Designing a minibinder against a Chloroflexota cysteine methyltransferase

The binder covers a patch of helices and adjoining loops on a cysteine methyltransferase from Chloroflexota, a surface that mixes aromatic rings and small alanines with positively charged arginines. The 64-residue binder meets it with two helices, the loop between them and an acidic tail. Nothing here was tested at the bench: the structures and all effects on binding are a model's predictions.

Target sequence, possibly one domain of the protein: MNEQAASPELPLYERIYALVCQIPPGRVATYGQIANIVGGCSARLVGYAMAALRNMERPEVPWQRVINRSGKISIHDPIGKYHQRELLEQEGVYFDRNDQIDFKEFGWLGPP

Starting binder: MTEEERKKLEAKEEYINWFEGPGGPESLYEDPERAQRIGDRLYDKYKELNPDDDLDDYFFDDDD

Predicted starting complex, target first:
């Protein structure tokens, strides 16, 4: 029956969050990596989806594990920037003297 | 501060405040295409007025 062949597609924000939830502790992904896997959205929209979590009751989504392509935290607000760094350091992620994360060591290999 | 400098600062602040402030992207949760259009309009205005700013610190650029 046709009803068994497909499920309704999740809203875009939920597909982004579901994928981000698959990033293991101590690993990081870029906004572009997430956007490419989800499809139909830009890295910038992924960034907006991460920012939206600040006012949603979704503590299970590990937003801290998504960083920019330079290996840096994109948050402009200093309190939020420090918070993301602290969470990543608690997971064992190392920031070098330029405040950058080495993708060779910490990059998520997800479903490429 | 010159009028040109004021316009540059206002465009930067409008973009950052939209995505980091209250009532921004989360209020458009059910309409991601509209969120994209608003965010991109503010980003394009900021980039147009601040072409020499280091945008990597404030943006979620696509991987190349």
């Amino acid at each position: 029956m046709n009803e068994q062949a497909a499920s309704p597609e999740l809203p875009l924000y939920e597909r982004i969050y579901a994928l981000v939830c698959q990033i293991p502790p101590g690993r990081v992904a870029t906004y572009g990596q997430i956007a490419n896997i989800v499809g139909g959205c830009s890295a910038r929209l992924v960034g907006y989806a991460m920012a939206a979590l600040r006012n949603m009751e979704r503590p299970e989504v590990p937003w801290q594990r998504v960083i920019n392509r330079s290996g840096k935290i994109s948050i402009h607000d200093p309190i939020g920037k420090y918070h993301q760094r602290e969470l990543l350091e608690q997971e064992g992620v190392y920031f070098d003297r330029n405040d950058q994360i080495d993708f060779k060591e910490f990059g998520w290999l997800g479903p490429p | 501060m010159t009028e040109e400098e004021r316009k540059k600062l206002e465009a930067k602040e409008e973009y950052i405040n939209w995505f980091e402030g209250p009532g921004g992207p989360e209020s458009l949760y059910e309409d991601p295409e509209r969120a994209q259009r608003i965010g991109d309009r503010l980003y394009d205005k900021y980039k147009e007025l601040n072409p020499d700013d280091d945008l990597d610190d404030y943006f979620f650029d696509d991987d190349d």

Each mutant is made from the working design, the best binder so far, and compared with it. Mutations always refer to the binder.

Mutant 1. Binder loop residue E26 lies against target A52 and N55 and hydrogen-bonds to the latter. What does E26I do?

Result: Predicted binding is essentially unchanged, and the mutation is not kept. Isoleucine only grazes target N55, while binder D57 gains a hydrogen bond to target N68 that may offset the loss.

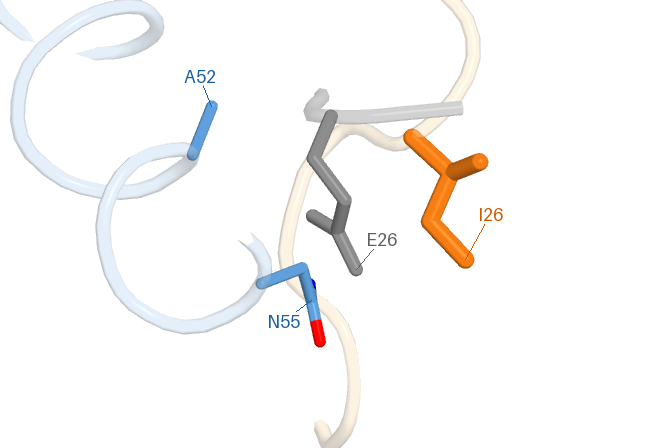
E26I beside target A52 and N55, with the old side chain gray, the new one orange and target residues blue. Here and below, any dashes link polar atoms that lie close in one sampled model; the text counts only contacts that most of the models share.

Mutant 2. Y15, in the binder's first helix, rests on target Y48, while tail residue F59 brushes target N68 and S74. How do Y15Q and F59Y fare together?

Result: The pair is predicted to diminish binding sharply and is dropped. No reliable placement of the binder emerges. Losing a ring beside target Y48 may be responsible, but the two mutations cannot be separated.

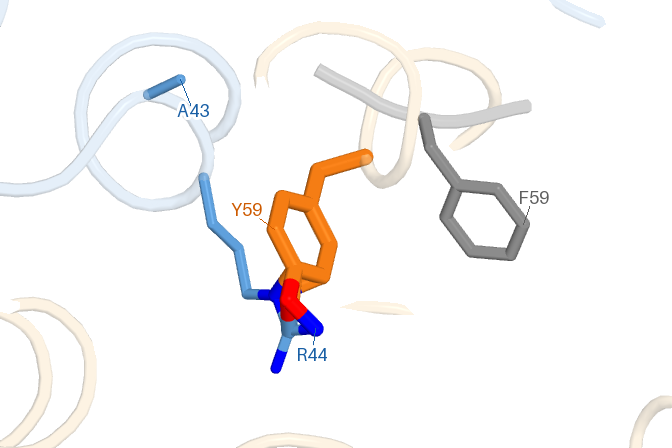
F59Y with target A43 and R44.

Mutant 3. Y43, in the binder's second helix, leans on target R44. What follows from enlarging it with Y43W?

Result: This mutant is expected to be a weaker binder, so tyrosine stays. Tryptophan still meets target R44, but binder D62 loses its hydrogen bond to the backbone of target A43. The larger ring may crowd the tail.

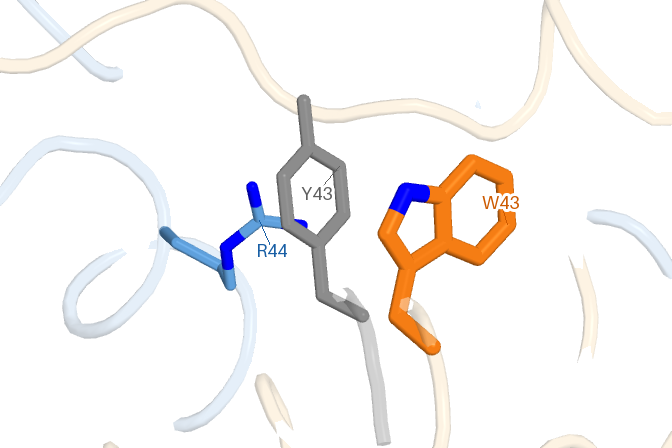
Y43W with target R44.

Mutant 4. P32, also in the binder's second helix, contacts target L12 and Y13. What is the effect of P32I?

Result: Binding is predicted to stay about level, and proline remains. Isoleucine touches target Y13 and L45, apparently trading one nonpolar contact for another of similar worth.

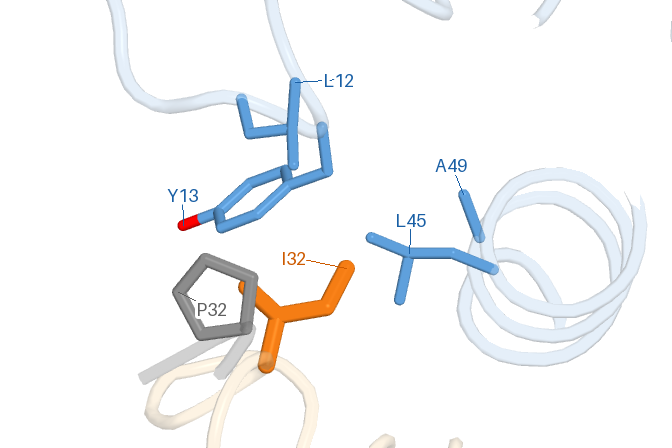
P32I among target L12, Y13, L45 and A49.

Mutant 5. Binder Y15 sits against target Y48, and loop residue L28 has no lasting contact with the target. What happens with Y15W and L28F?

Result: The mutant is predicted to bind more tightly and becomes the working design. W15 keeps the contact with target Y48, and F28 just reaches target Y13. Binder P25 gains a backbone hydrogen bond to target Y13, although the tail loses several hydrogen bonds. Larger aromatic surfaces may seat the binder better, but neither mutation can be credited alone.

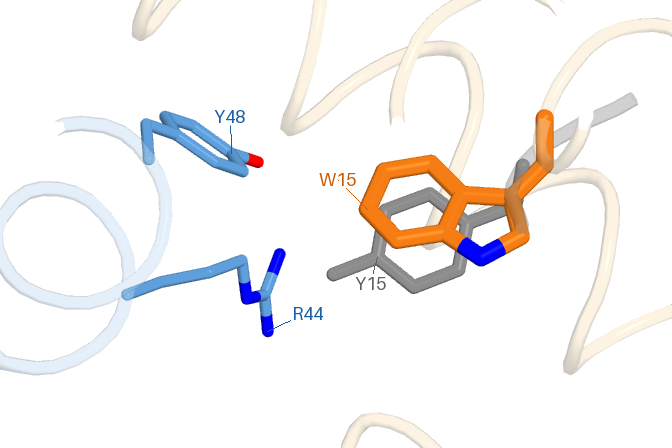
Y15W with target R44 and Y48.

Mutant 6. F19, in the binder's first helix, covers target G47, Y48 and A51, and binder F28 skims target Y13. How does the design respond to F19D with F28R?

Result: Predicted binding is far weaker, with no dependable docking position, and both are discarded. Burying aspartate against a nonpolar patch is probably costly, though the arginine may contribute.

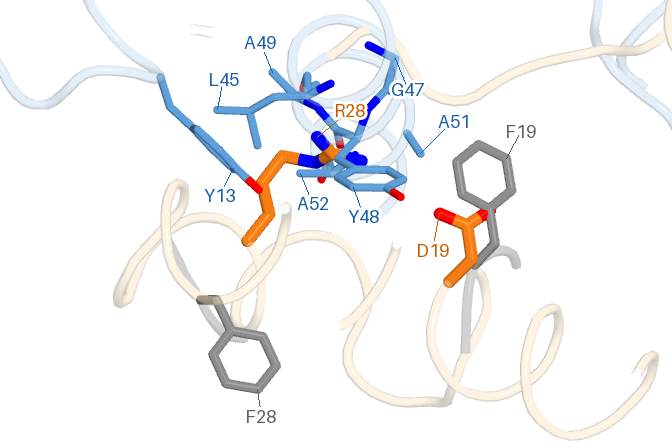
F19D and F28R overlaid on the earlier pose, near target Y13, G47, Y48 and A51.

Mutant 7. What if binder F19, lying over target G47, Y48 and A51, undergoes F19V alone?

Result: Valine is predicted to impair binding and is not adopted. It makes only glancing contact with target Y48 and A51, suggesting that it is too short to fill the space.

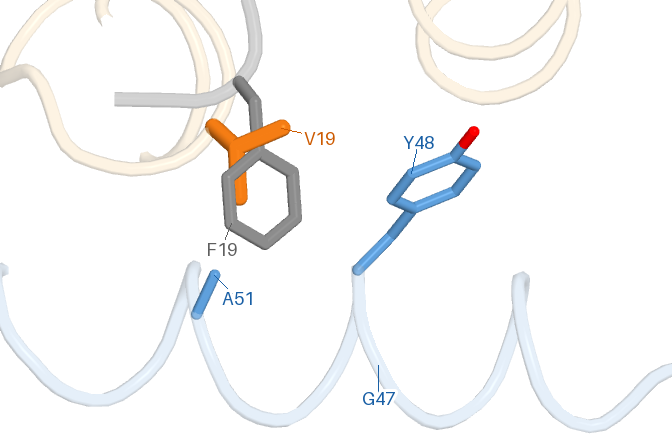
F19V with target G47, Y48 and A51.

Mutant 8. Binder loop residue P25 nestles against target Y48 and A52, and its backbone hydrogen-bonds to target Y13. What comes of P25E?

Result: The mutant is expected to be a much weaker binder and is set aside. Its position on the target is uncertain. Proline probably both stiffens the loop and supplies a compact nonpolar surface, and glutamate offers neither.

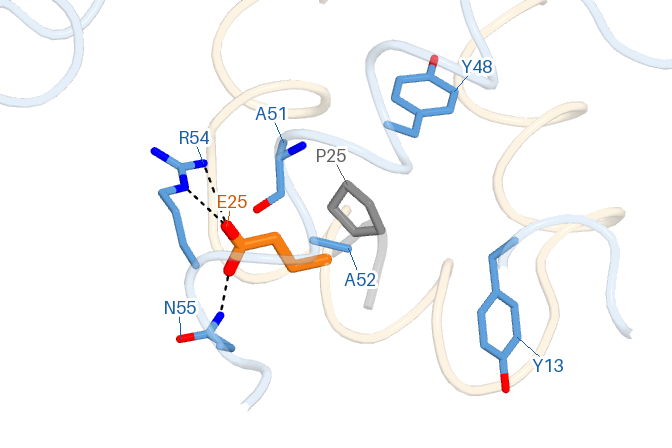
P25E surrounded by target Y13, Y48, A51, A52, R54 and N55.

Mutant 9. G39, in the binder's second helix, makes a backbone hydrogen bond to target Y48. How does G39R change matters?

Result: Arginine is predicted to diminish binding greatly, so glycine stays. No well-defined complex is found. The helix probably passes too close to target Y48 to admit a long side chain, and a positive charge near target R44 may add to the cost.

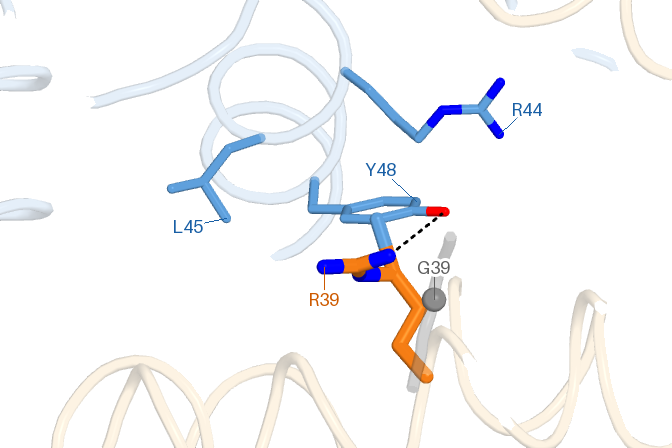
G39R with target R44, L45 and Y48.

Mutant 10. In the working design, tail residue D62 lightly touches target A43 and R69. What does lengthening it with D62E do?

Result: Predicted binding hardly moves, and aspartate is retained. Glutamate forms a salt bridge with target R44, but such a pairing on a flexible tail may earn little against competition from water.

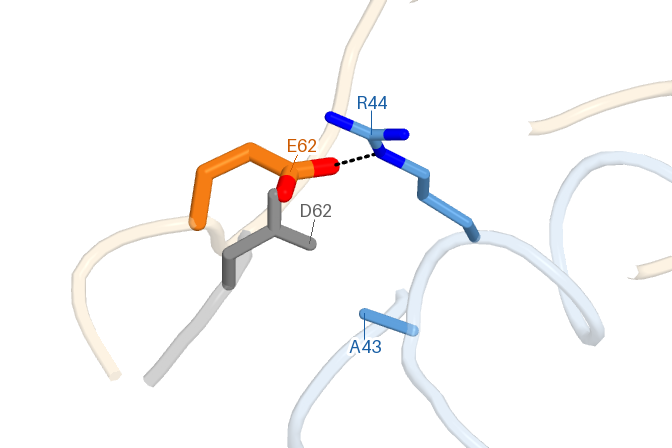
D62E with target A43 and R44.

Mutant 11. Binder F19 lies on target G47, Y48 and A51, while A35, in the second helix, grazes target Y13 and Y48. What is expected of F19P with A35L?

Result: This mutant is predicted to bind far more weakly and is abandoned. It has no trustworthy bound arrangement. Proline could disrupt the first helix, or leucine could overfill a narrow gap, and the pair cannot tell us which.

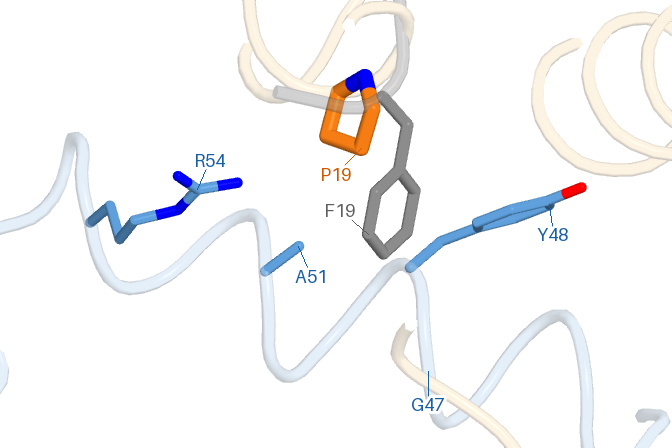
F19P with target G47, Y48, A51 and R54.

Mutant 12. Binder Y43 still rests against target R44. How does Y43I compare?

Result: Isoleucine is predicted to boost binding and joins the working design. It touches the same arginine, so the contacts alone do not explain the gain. Taken with Y43W, the result suggests that a compact aliphatic group fits along the arginine's hydrocarbon stem better than a broad ring.

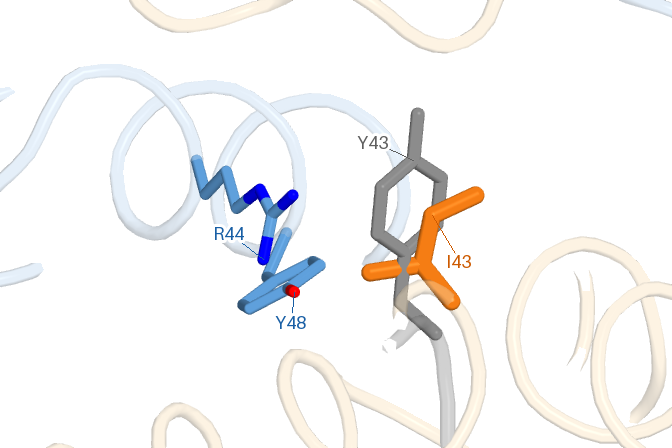
Y43I with target R44 and Y48.

Mutant 13. W18, in the binder's first helix, presses on target Y48. What does W18L do?

Result: Predicted binding is much weaker, and tryptophan is kept. The binder's placement becomes unreliable, probably because leucine cannot replace the broad ring surface at this site.

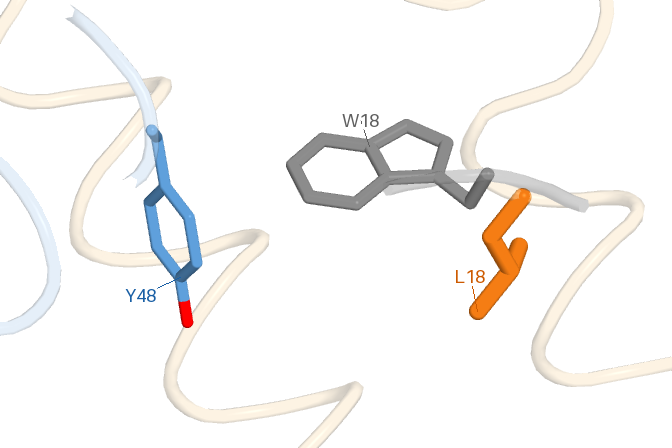
W18L overlaid on the earlier pose, beside target Y48.

Mutant 14. Binder F19 contacts target G47, Y48 and A51, and its backbone now hydrogen-bonds to target R54. What is the effect of F19L?

Result: The mutant is expected to be a stronger binder and takes over as the working design. Leucine sits on target Y48 and A51, while binder F60 gains contact with target Y48 and binder Y58 with target H76. Leucine seems to have the reach that valine lacks while leaving its neighbors more room than phenylalanine does.

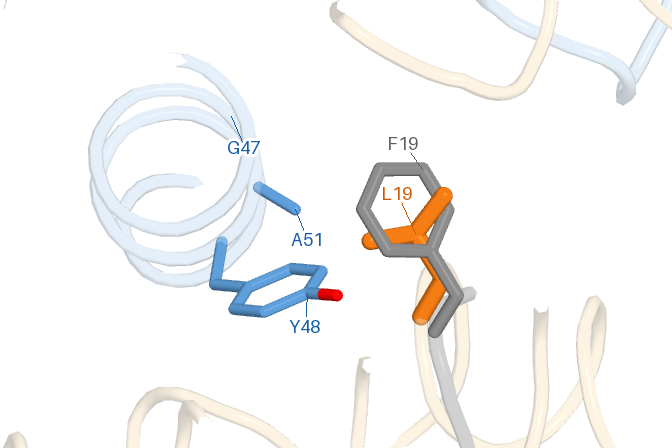
F19L with target G47, Y48 and A51.

Mutant 15. Q36, in the binder's second helix, hydrogen-bonds to target S42. What follows from Q36Y?

Result: Tyrosine is predicted to impair binding severely and is rejected. It lies against target R44 and L45 but gives up the hydrogen bond, suggesting that a slim polar side chain suits this spot better than a bulky ring.

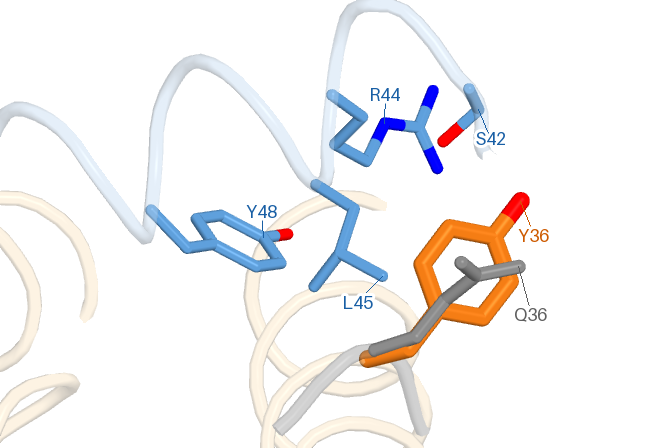
Q36Y with target S42, R44, L45 and Y48.

Mutant 16. Binder E26 now contacts target A52, N55 and M56, still hydrogen-bonding to N55. What does E26I do in this background?

Result: This time the mutant is predicted to bind much more weakly, and glutamate stays. Isoleucine makes no persistent contact, and binder P25 and Y29 lose their hydrogen bonds to target Y13 and E14, respectively. The contrast with mutant 1 suggests that the mutation's effect depends on the rest of the binder.

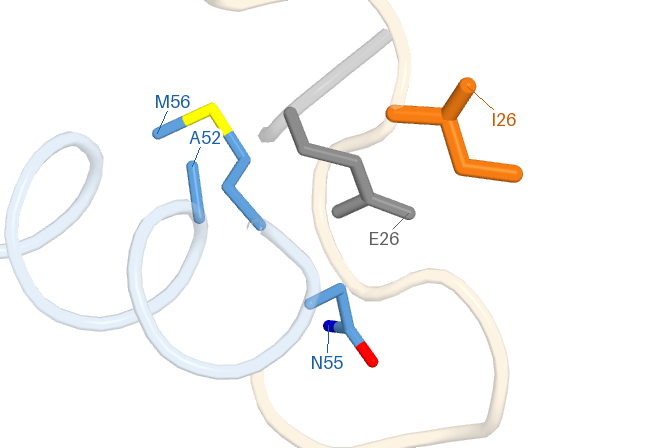
E26I with target A52, N55 and M56.

Mutant 17. What if the same binder glutamate, with its contacts to target A52, N55 and M56, is changed by E26P?

Result: Predicted binding is about the same, and the working design stands. Proline also lacks a lasting target contact, so the hydrogen bond to target N55 appears dispensable. Proline may compensate by stiffening the loop, but the contacts do not explain why it differs from isoleucine.

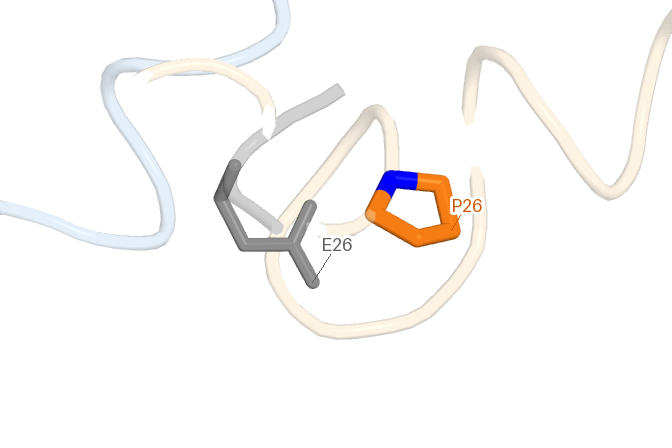
E26P with the old binder overlaid on the new pose and no target residue near enough to draw.

Mutant 18. How does E26T fare in place of that glutamate beside target A52, N55 and M56?

Result: Threonine is predicted to diminish binding and is not carried forward. It touches target A52 and N55 and hydrogen-bonds to the A52 backbone, yet does worse than proline. Like isoleucine, it branches next to the backbone, which may suit the present loop poorly.

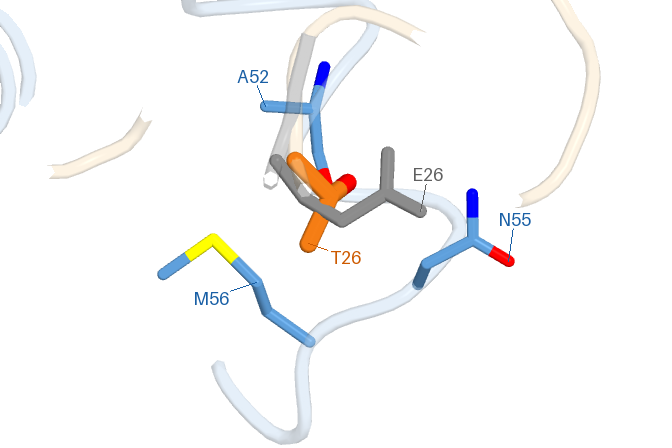
E26T with target A52, N55 and M56.

Mutant 19. Tail residue F60 fits among target Y31, R44, G47, Y48 and S74, and makes a backbone-to-backbone hydrogen bond with R44. What does F60S do?

Result: Predicted binding is far weaker, so phenylalanine remains. Serine touches only target R69. Binder F59 picks up a contact with target R44, while binder D64 loses its salt bridge to target R69. The ring probably anchors the whole tail.

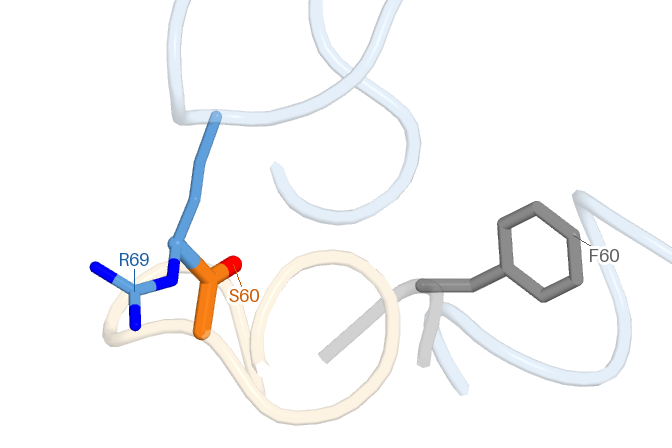
F60S near target R69, with the old binder overlaid on the new pose.

The best design is mutant 14, which carries Y15W, F19L, L28F and Y43I. It is predicted to bind much more tightly than the starting binder, and its interface is modelled with confidence.

Final binder: MTEEERKKLEAKEEWINWLEGPGGPESFYEDPERAQRIGDRLIDKYKELNPDDDLDDYFFDDDD

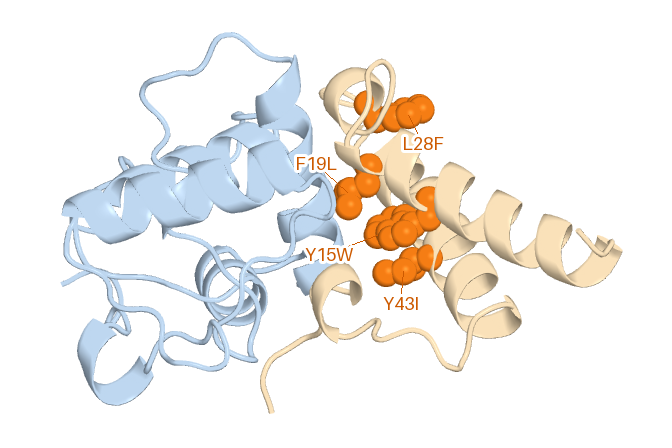
The final complex, with the target pale blue, the binder pale orange and side chains that differ from the start shown as orange spheres.

The predictions favor a close nonpolar fit around target Y48. On the binder, that means tryptophan at 18, leucine at 19, proline at 25 and glycine at 39, with W15 and F28 favored as a pair. Binder F60 should fill the pocket beside target Y31 and R44, and a compact isoleucine at 43 suits target R44 better than either ring tried.

Around this core, the predictions favor keeping binder Q36 for target S42, and glutamate or proline at 26. Binder E20 bonds to the backbone of target H76 and D77, binder Y29 to target E14, and the binder's acidic D40, D44 and D64 pair with the target's arginines, though none of these was varied. Positions 32 and 62 tolerate the alternatives tried. The changes to avoid are charge at 25 or 39, a bulky ring at 36 or 43, too small a side chain at 18, 19 or 60, and, in the final background, isoleucine or threonine at 26.